Student: The target is a beta/gamma crystallin 'Greek key' domain-containing protein from Actinomadura, and the binder is an antibody Fv.

Target: MKVLTGALALGCAAGVALGTATAASASVGDFTYRSGQKDFRLHNEADGPCHSLAEMGSRFKNLTGTTVELFSDKDCHGRHAYMEPHAGAAGAPEWAWSFRFLP

Starting design: VH: EVQLVQSGAEVKKPGESLKISCKGSGYKFTLSDIGWVRQMPGKGLEWMGVIAPVTSKTRYSPSFQGQVTISADKSISTAYLQWSSLKASDTAMYYCARGKFGFRRGQSDFTMDVWGKGTTVTVSS VL: QSVLTQPPSASGTPGQRVTISCSGSSSNIGAEAVYWYQQLPGTAPKLFIYRNNQRPSGVPDRFSGSKSGTSASLAISGLRSEDEADYYCAAWDDSTDAAVFGTGTKVTVL

Predicted structure:
């Protein structure tokens, strides 16, 4: 029962354009990897931001509902590969230096 | 079914501009890249470049850098190949193809698994 | 830029084995995976071999690929009339950070 909320928007019609805050979407689920000698788990991370690794990443596993783009260089630069939603380890590069969750 | 649908044949004069299109369907367009390949009449295949639609990042073969512009509009699942001033030597068939990069130890690859049917461009006086 | 060199033609009679060579350099075939594409007359290319020696679904097992050093080879065993086409190798080239095709080989079935 939330249908009626929009009916009352008598706001300024002008300029609703851009500045509308886009709700940051999040990857639902876990993305796991190894960096250096440590294992990492990201849970429900926001889509978009680049994750640069201090040490080379490996053993990537995508259990999220979001495509992950992985990169050969830091700061999401260089060559890229994609891991599909729920891919587990499928499609994982042997190594990467950065990644992000695609919106 | 995964498809790439290319725009129709073009007949142009030298000096004119042109933008041809490649629309992907049957898959999530941002999951893959779009590559462009030229084939001049009676000649072999030439890799022109690639675009990652999610970021619009492009990469060109040295032979085509500065000669064409590759772009994409992910909101309509479409990639483009564009000339600002056509030459007679641009007469060719142009293919788009869906591509994926991979990188394993010591290997970097670009697989083109689905191809459009091509757009014929004829440039003559 | 660099190009992968293929013989311009190859031929055989039905049932024969035909091989197509693809010669590159340390910056491409020597370092990167090799792909092969078939182009039937008047059609778009089709992926026939990926990652040196793998076949996509639907490609007959009489097609096989191999790679050694800076060279690769496509073999067609049991040649058939429908194999008459142009064949192109391809690889990524690290020195240009771009893909490169071979010069192409026209296979004729006699």
């Amino acid at each position: 029962m939330k249908v009626l909320t929009g009916a009352l928007a008598l706001g300024c019609a002008a300029g609703v354009a851009l500045g509308t805050a886009t709700a940051a979407s999040a990857s639902v689920g876990d993305f796991t990897y190894r960096s250096g000698q440590k294992d990492f788990r990201l849970h429900n991370e926001a889509d978009g931001p680049c994750h640069s690794l201090a040490e080379m990443g490996s053993r990537f596993k995508n259990l999220t509902g979001t495509t992950v783009e992985l990169f050969s260089d830091k700061d999401c630069h260089g060559r890229h590969a994609y891991m599909e939603p729920h891919a587990g380890a499928a499609g994982a590069p042997e190594w990467a230096w950065s990644f992000r969750f695609l919106p | 079914e995964v498809q790439l649908v290319q725009s129709g044949a073009e007949v142009k004069k030298p000096g004119e501009s042109l933008k041809i299109s490649c629309k992907g369907s049957g898959y999530k367009f941002t999951l893959s890249d779009i590559g462009w390949v030229r084939q001049m009449p009676g000649k072999g295949l030439e890799w022109m470049g690639v675009i990652a639609p999610v970021t619009s990042k492009t990469r060109y073969s040295p032979s085509f850098q500065g000669q064409v512009t590759i772009s994409a509009d992910k909101s309509i699942s479409t990639a483009y190949l564009q000339w600002s001033s056509l030459k007679a030597s641009d007469t060719a068939m142009y293919y788009c193809a869906r591509g994926k990069f991979g990188f394993r130890r010591g290997q970097s690859d670009f697989t083109m698994d689905v191809w459009g049917k091509g757009t014929t461009v004829t440039v003559s006086s | 830029q660099s190009v992968l060199t293929q013989p311009p033609s190859a031929s055989g009679t039905p049932g024969q084995r035909v091989t197509i060579s693809c010669s590159g350099s340390s910056s491409n075939i020597g370092a990167e995976a090799v792909y092969w594409y078939q182009q039937l007359p008047g059609t778009a290319p089709k992926l026939f071999i990926y990652r040196n020696n793998q076949r996509p679904s639907g490609v007959p097992d009489r097609f096989s690929g191999s790679k050694s050093g800076t060279s690769a080879s496509l073999a067609i065993s049991g040649l058939r009339s429908e194999d008459e086409a142009d064949y192109y190798c391809a690889a990524w080239d690290d020195s240009t950070d771009a893909a490169v095709f071979g010069t192409g080989t026209k296979v004729t079935v006699l």

Which part of the target are we looking at?

Tutor: A surface of strands, including F71 and H80 to Y82, and loops, including T67, R79, P93 to W95 and L102. All structures and outcomes here are computed predictions, with no experimental check. Numbering runs sequentially along each chain, and "the parent" means the best design so far.

Student: VH A52 only grazes target H80 and Y82. Is A52L predicted to strengthen or weaken binding?

Tutor: It is predicted to weaken it. The mutant has no reliable placement on the target, so I can only suggest that leucine is too bulky here.

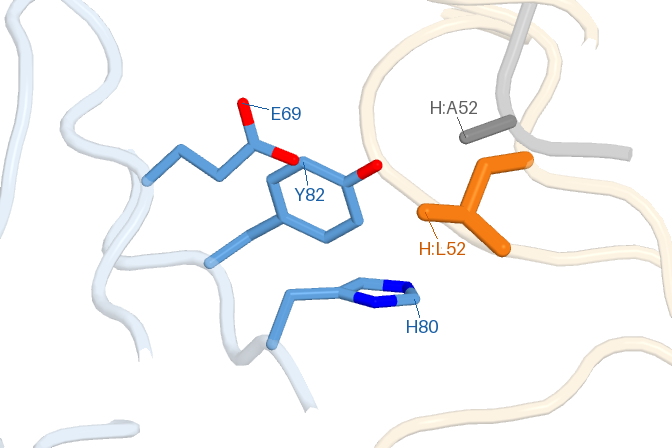
VH A52L near target E69, H80 and Y82, with the old side chain gray, the new one orange and target residues blue. Only one of the repeated predictions is pictured each time, with dashes for its possible hydrogen bonds; the text counts only contacts that most of the models share.

Student: VH R104 rests against target E94. If I drop R104D from the panel, do I miss a better binder?

Tutor: No, predicted binding declines. The bound arrangement is uncertain, but a negative aspartate beside E94 may well be repelled.

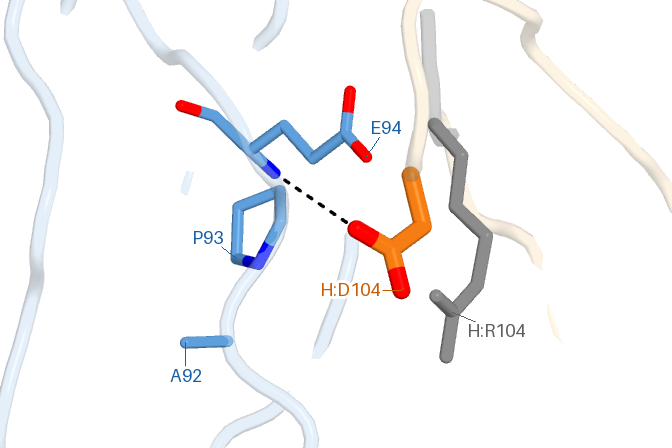
VH R104D with target A92, P93 and E94.

Student: VH F101 lies against target H80. How does F101L compare with the parent in affinity?

Tutor: It falls short in the prediction, with no dependable pose. Leucine is still hydrophobic, but perhaps the histidine is better matched by a flat ring.

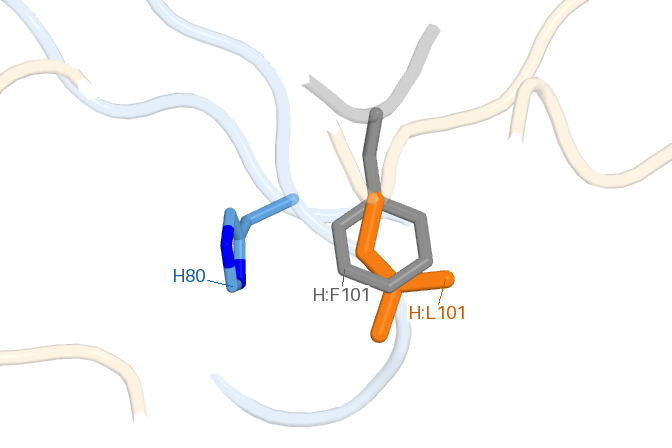
VH F101L beside target H80.

Student: VH F103 touches target F71, S72, R79, H80, A81, P93 and W95. Does F103N strengthen or weaken binding?

Tutor: The modelled binding weakens, and the complex is too uncertain to read. A small polar amide probably cannot replace a hydrophobic group among F71, P93 and W95.

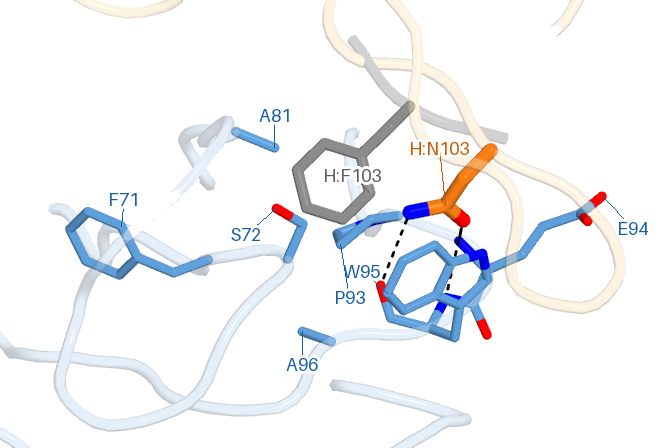
VH F103N among target residues including F71, S72, P93 and W95.

Student: Back to VH A52, at the fringe of target H80 and Y82. Would skipping A52V cost me a better binder?

Tutor: No, it is expected to bind less well. Again no trustworthy pose emerges. With both valine and leucine losing, the position seems to have little spare room.

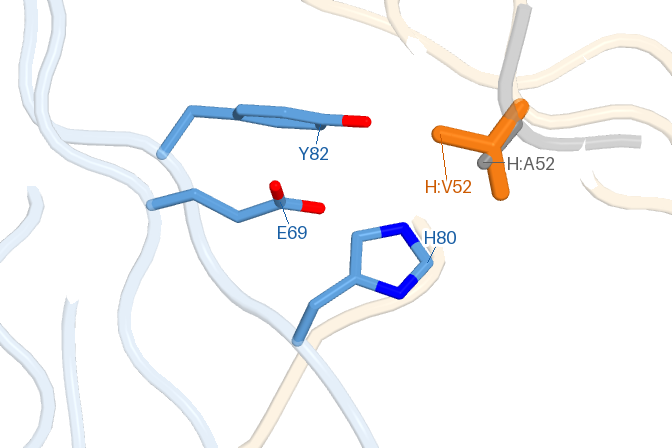
VH A52V near target E69, H80 and Y82.

Student: VH D33 hydrogen bonds to target H80 and Y82. How does D33L measure up to the parent?

Tutor: Its predicted affinity is lower. Its placement is unresolved, but a leucine side chain cannot make either hydrogen bond, which is a likely cause.

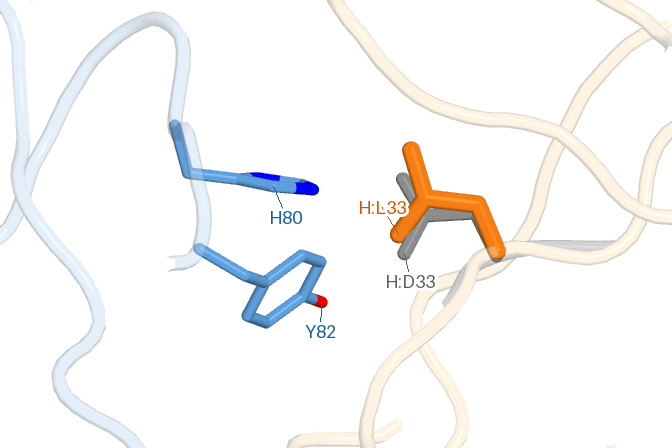
VH D33L laid onto the parent's pose, with target H80 and Y82.

Student: Does F101I, another replacement for the VH ring against target H80, tighten or loosen binding?

Tutor: It is predicted to loosen it, and gives no clear binding geometry. Two aliphatic replacements now lose, suggesting that hydrophobicity alone is not enough here.

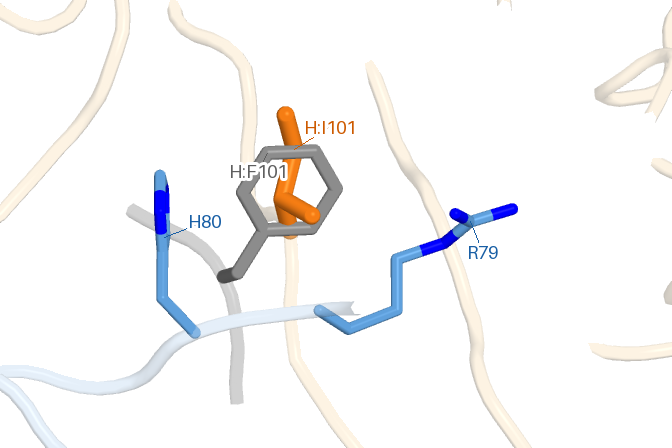
VH F101I with target R79 and H80.

Student: VH V54 sits against target L102. If I leave out V54Y, do I miss a better binder?

Tutor: Yes, keep it: predicted binding is far better, and it becomes the parent. Y54 retains L102, reaches target T67 and Y82, and hydrogen bonds to the backbone of P103. A long ring with a polar tip probably spans a gap that valine cannot.

Elsewhere, VH K28 gains a salt bridge to target E84, and VH R59 a hydrogen bond to the target G78 backbone. VH L31 shifts from T67 to Y82, while VH D33 loses its bond to Y82.

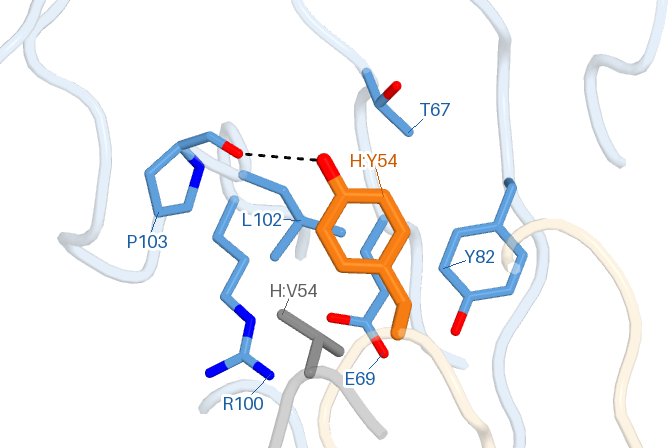
VH V54Y with target residues including T67, Y82, L102 and P103.

Student: In this parent, VH F101 contacts both target R79 and H80. Is F101N expected to help or hurt binding?

Tutor: It is expected to hurt. Asparagine merely brushes H80, and VH R59 loses its bond to G78. VH F103 picks up target L70 and A96, and packing against target E94 passes from VH R104 to R105, but these shifts apparently do not make up for the missing ring.

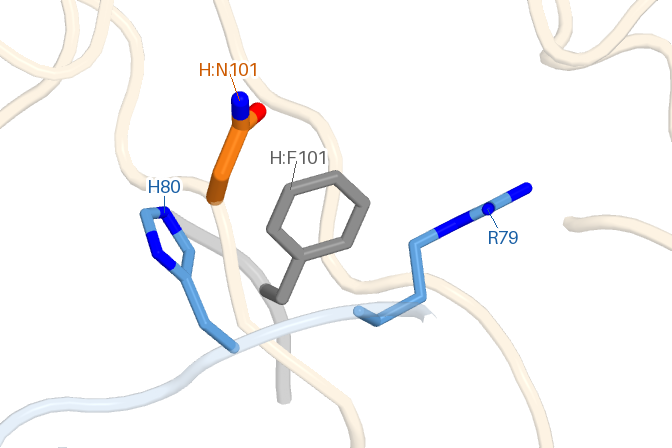
VH F101N beside target R79 and H80.

Student: VH R104 lies against target E94 and now forms a salt bridge with it. Would dropping R104Y mean missing an improvement?

Tutor: Yes, it is predicted to bind better, so the parent is now VH V54Y/R104Y. The tyrosine only skims target E94 and W95, and the salt bridge is gone. The contacts do not explain this gain.

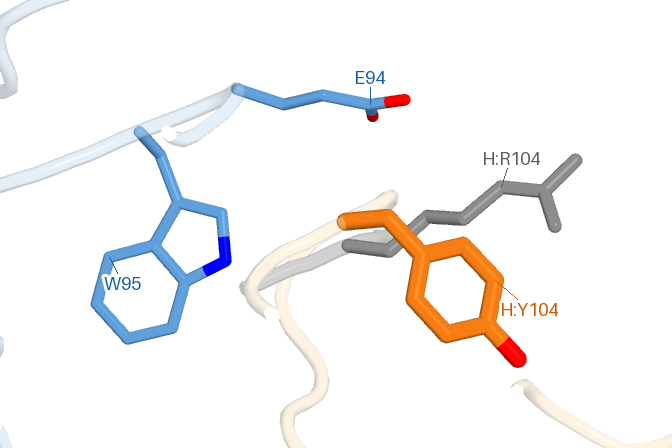
VH R104Y with target E94 and W95.

Student: VH F103 is nestled among target S72, R79, H80, A81, P93 and W95. Where does F103V stand against the parent?

Tutor: Far below it in predicted affinity, with no credible pose. Valine is hydrophobic, but it is short and branches near the backbone, so it may not reach into this patch.

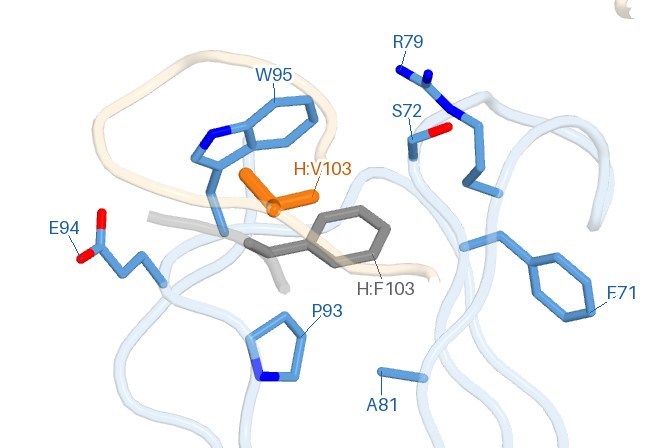
VH F103V among target residues including F71, S72, P93 and W95.

Student: VH R59 hydrogen bonds to the backbone of target G78. Does R59Y strengthen or weaken binding?

Tutor: Neither; predicted binding stays about the same, and the parent keeps R59. Tyrosine preserves the G78 bond and adds packing and a hydrogen bond with target H80. VH K57 also bonds to the G78 backbone, and VH Y54 gains contact with target T67. Why these extra contacts bring no clear benefit is not evident.

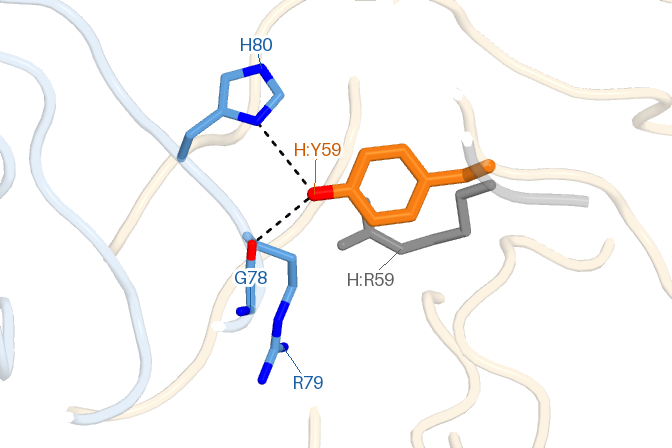
VH R59Y with target G78, R79 and H80.

Student: VH F101 still leans on target R79 and H80. Would I miss a better binder by omitting F101L on the current parent?

Tutor: No, computed binding declines sharply. Leucine makes only glancing contact with target H80 and A81. VH Y54 gains T67, but VH Q107 loses its backbone hydrogen bond to target W95. The ring may both cover R79 and H80 and help position the rest of CDR-H3.

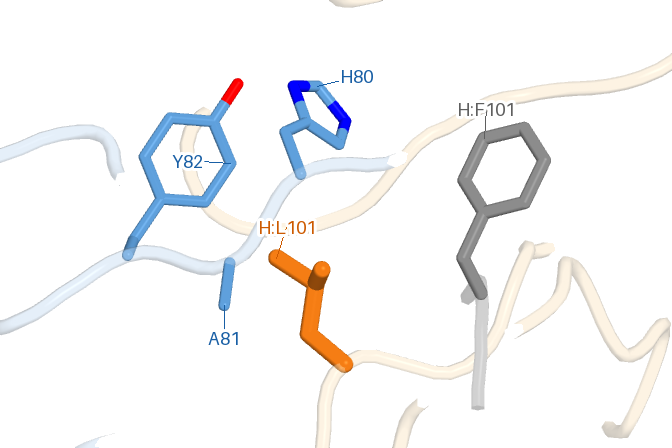
VH F101L with target H80, A81 and Y82, the parent laid onto the mutant's pose.

Student: Take VH Q107 itself, with its backbone bond to target W95. How does Q107G compare with the parent?

Tutor: It outperforms the parent in predicted affinity and is carried forward. G107 has no lasting contact with the target, but the VH Y104 backbone now bonds to W95. VH L31 gains target T67, while VH K28 loses its salt bridge to E84 and VH F103 loses A81. Glycine allows unusual backbone angles, which may let the loop settle more comfortably.

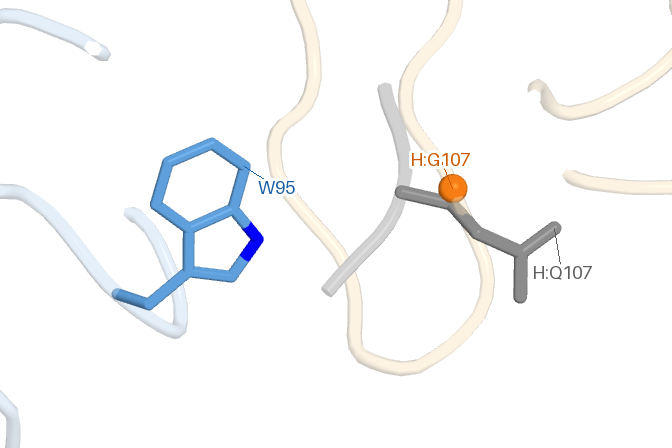
VH Q107G near target W95.

Student: VH F103 now touches target F71, S72, R79, H80, P93 and W95, and bonds backbone to backbone with E94. Does F103L raise or lower affinity?

Tutor: Neither; the prediction is about level, and F103 stays. Leucine keeps S72, P93, W95 and the backbone bond. Given the losses with asparagine and valine, this position seems to need a hydrophobic side chain with enough reach, though not necessarily a ring.

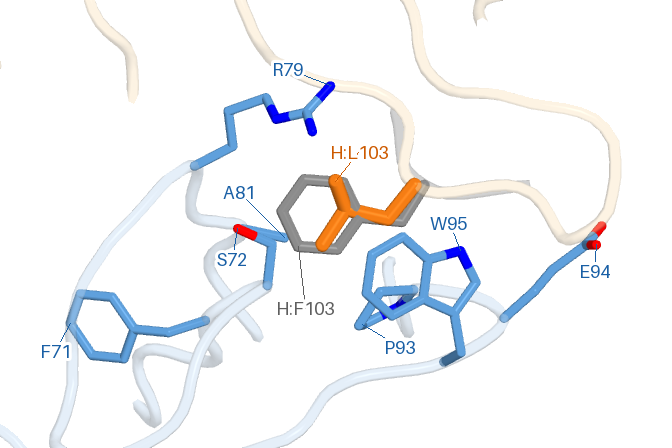
VH F103L among target residues including S72, P93, E94 and W95.

Student: VH Y104 rests on target E94, with its backbone bonded to W95. If I set Y104N aside, do I lose a better binder?

Tutor: No, predicted binding is far worse. Asparagine hardly reaches E94, which also loses its hydrogen bonds with the VH F103 and R105 backbones and its salt bridge with VL R51. Gains between VH K28 and target E84, and VH Y54 and target T67, do not compensate. A large side chain here may support the whole network around E94.

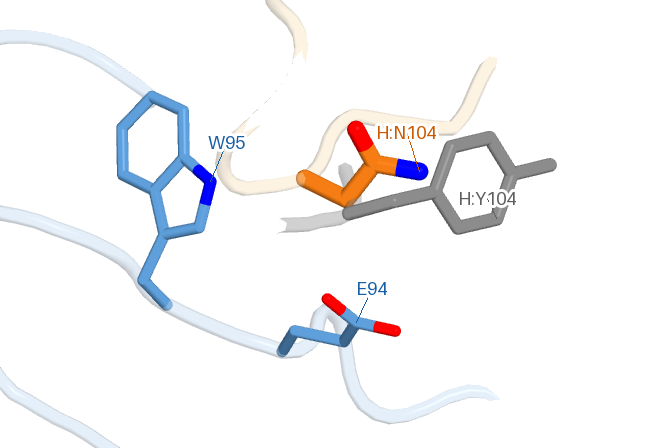
VH Y104N with target E94 and W95.

Student: VH S108 hydrogen bonds to target R79. How does S108A fare against the parent?

Tutor: It falls short in modelled affinity. Alanine scarcely contacts R79, and losing the hydroxyl that makes the bond is the simplest explanation.

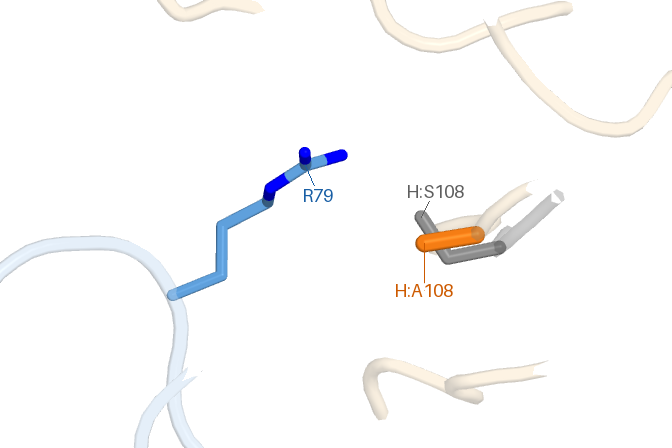
VH S108A beside target R79.

Student: VH L31 contacts target T67, Y82 and E84. Does L31F strengthen or weaken binding?

Tutor: It is predicted to weaken it. Phenylalanine keeps T67 and E84 but trades Y82 for target P85. Leucine may simply fit better against Y82.

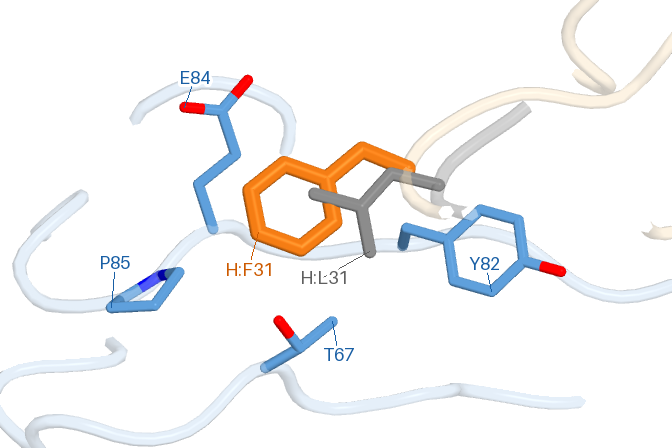
VH L31F with target T67, Y82, E84 and P85.

Student: Which design comes out best overall?

Tutor: VH V54Y/R104Y/Q107G, predicted to bind far better than the starting design, with a confidently modelled interface.

Final design: VH: EVQLVQSGAEVKKPGESLKISCKGSGYKFTLSDIGWVRQMPGKGLEWMGVIAPYTSKTRYSPSFQGQVTISADKSISTAYLQWSSLKASDTAMYYCARGKFGFYRGGSDFTMDVWGKGTTVTVSS VL: QSVLTQPPSASGTPGQRVTISCSGSSSNIGAEAVYWYQQLPGTAPKLFIYRNNQRPSGVPDRFSGSKSGTSASLAISGLRSEDEADYYCAAWDDSTDAAVFGTGTKVTVL

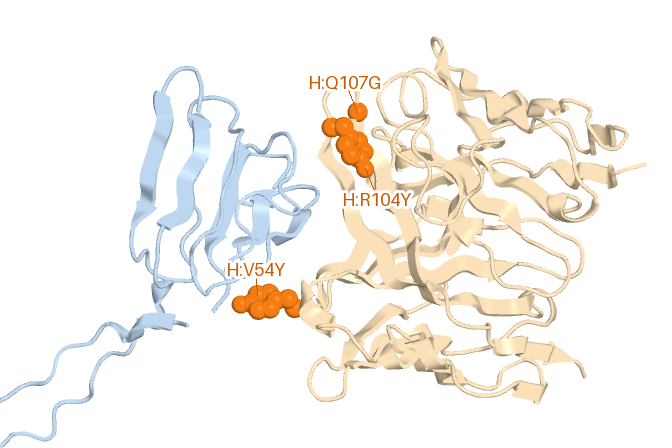
The whole final complex, with the target pale blue, the binder pale orange and side chains that differ from the start as orange spheres.

Student: So what does this target want from a binder?

Tutor: The predictions favor an interface centered on CDR-H3: an aromatic ring at VH 101 against target R79 and H80, and phenylalanine or leucine at VH 103 against S72, P93 and W95. They favor tyrosine at VH 104 and glycine at VH 107, in a loop whose backbone bonds to target E94 and W95. The largest gain comes from tyrosine at VH 54, reaching target L102 and P103.

Around that core they favor polar partners, with VH D33 for target H80 and VH S108 for R79. VL E32 and W92 also meet R79, and VL R51 pairs with E94, though no mutant tests those three. VH 59 accepts arginine or tyrosine.

They disfavor enlarging VH A52 or L31, removing the ring at VH 101, putting valine or asparagine at VH 103, putting aspartate or asparagine at VH 104, and stripping the hydrogen bonding groups from VH D33 or S108.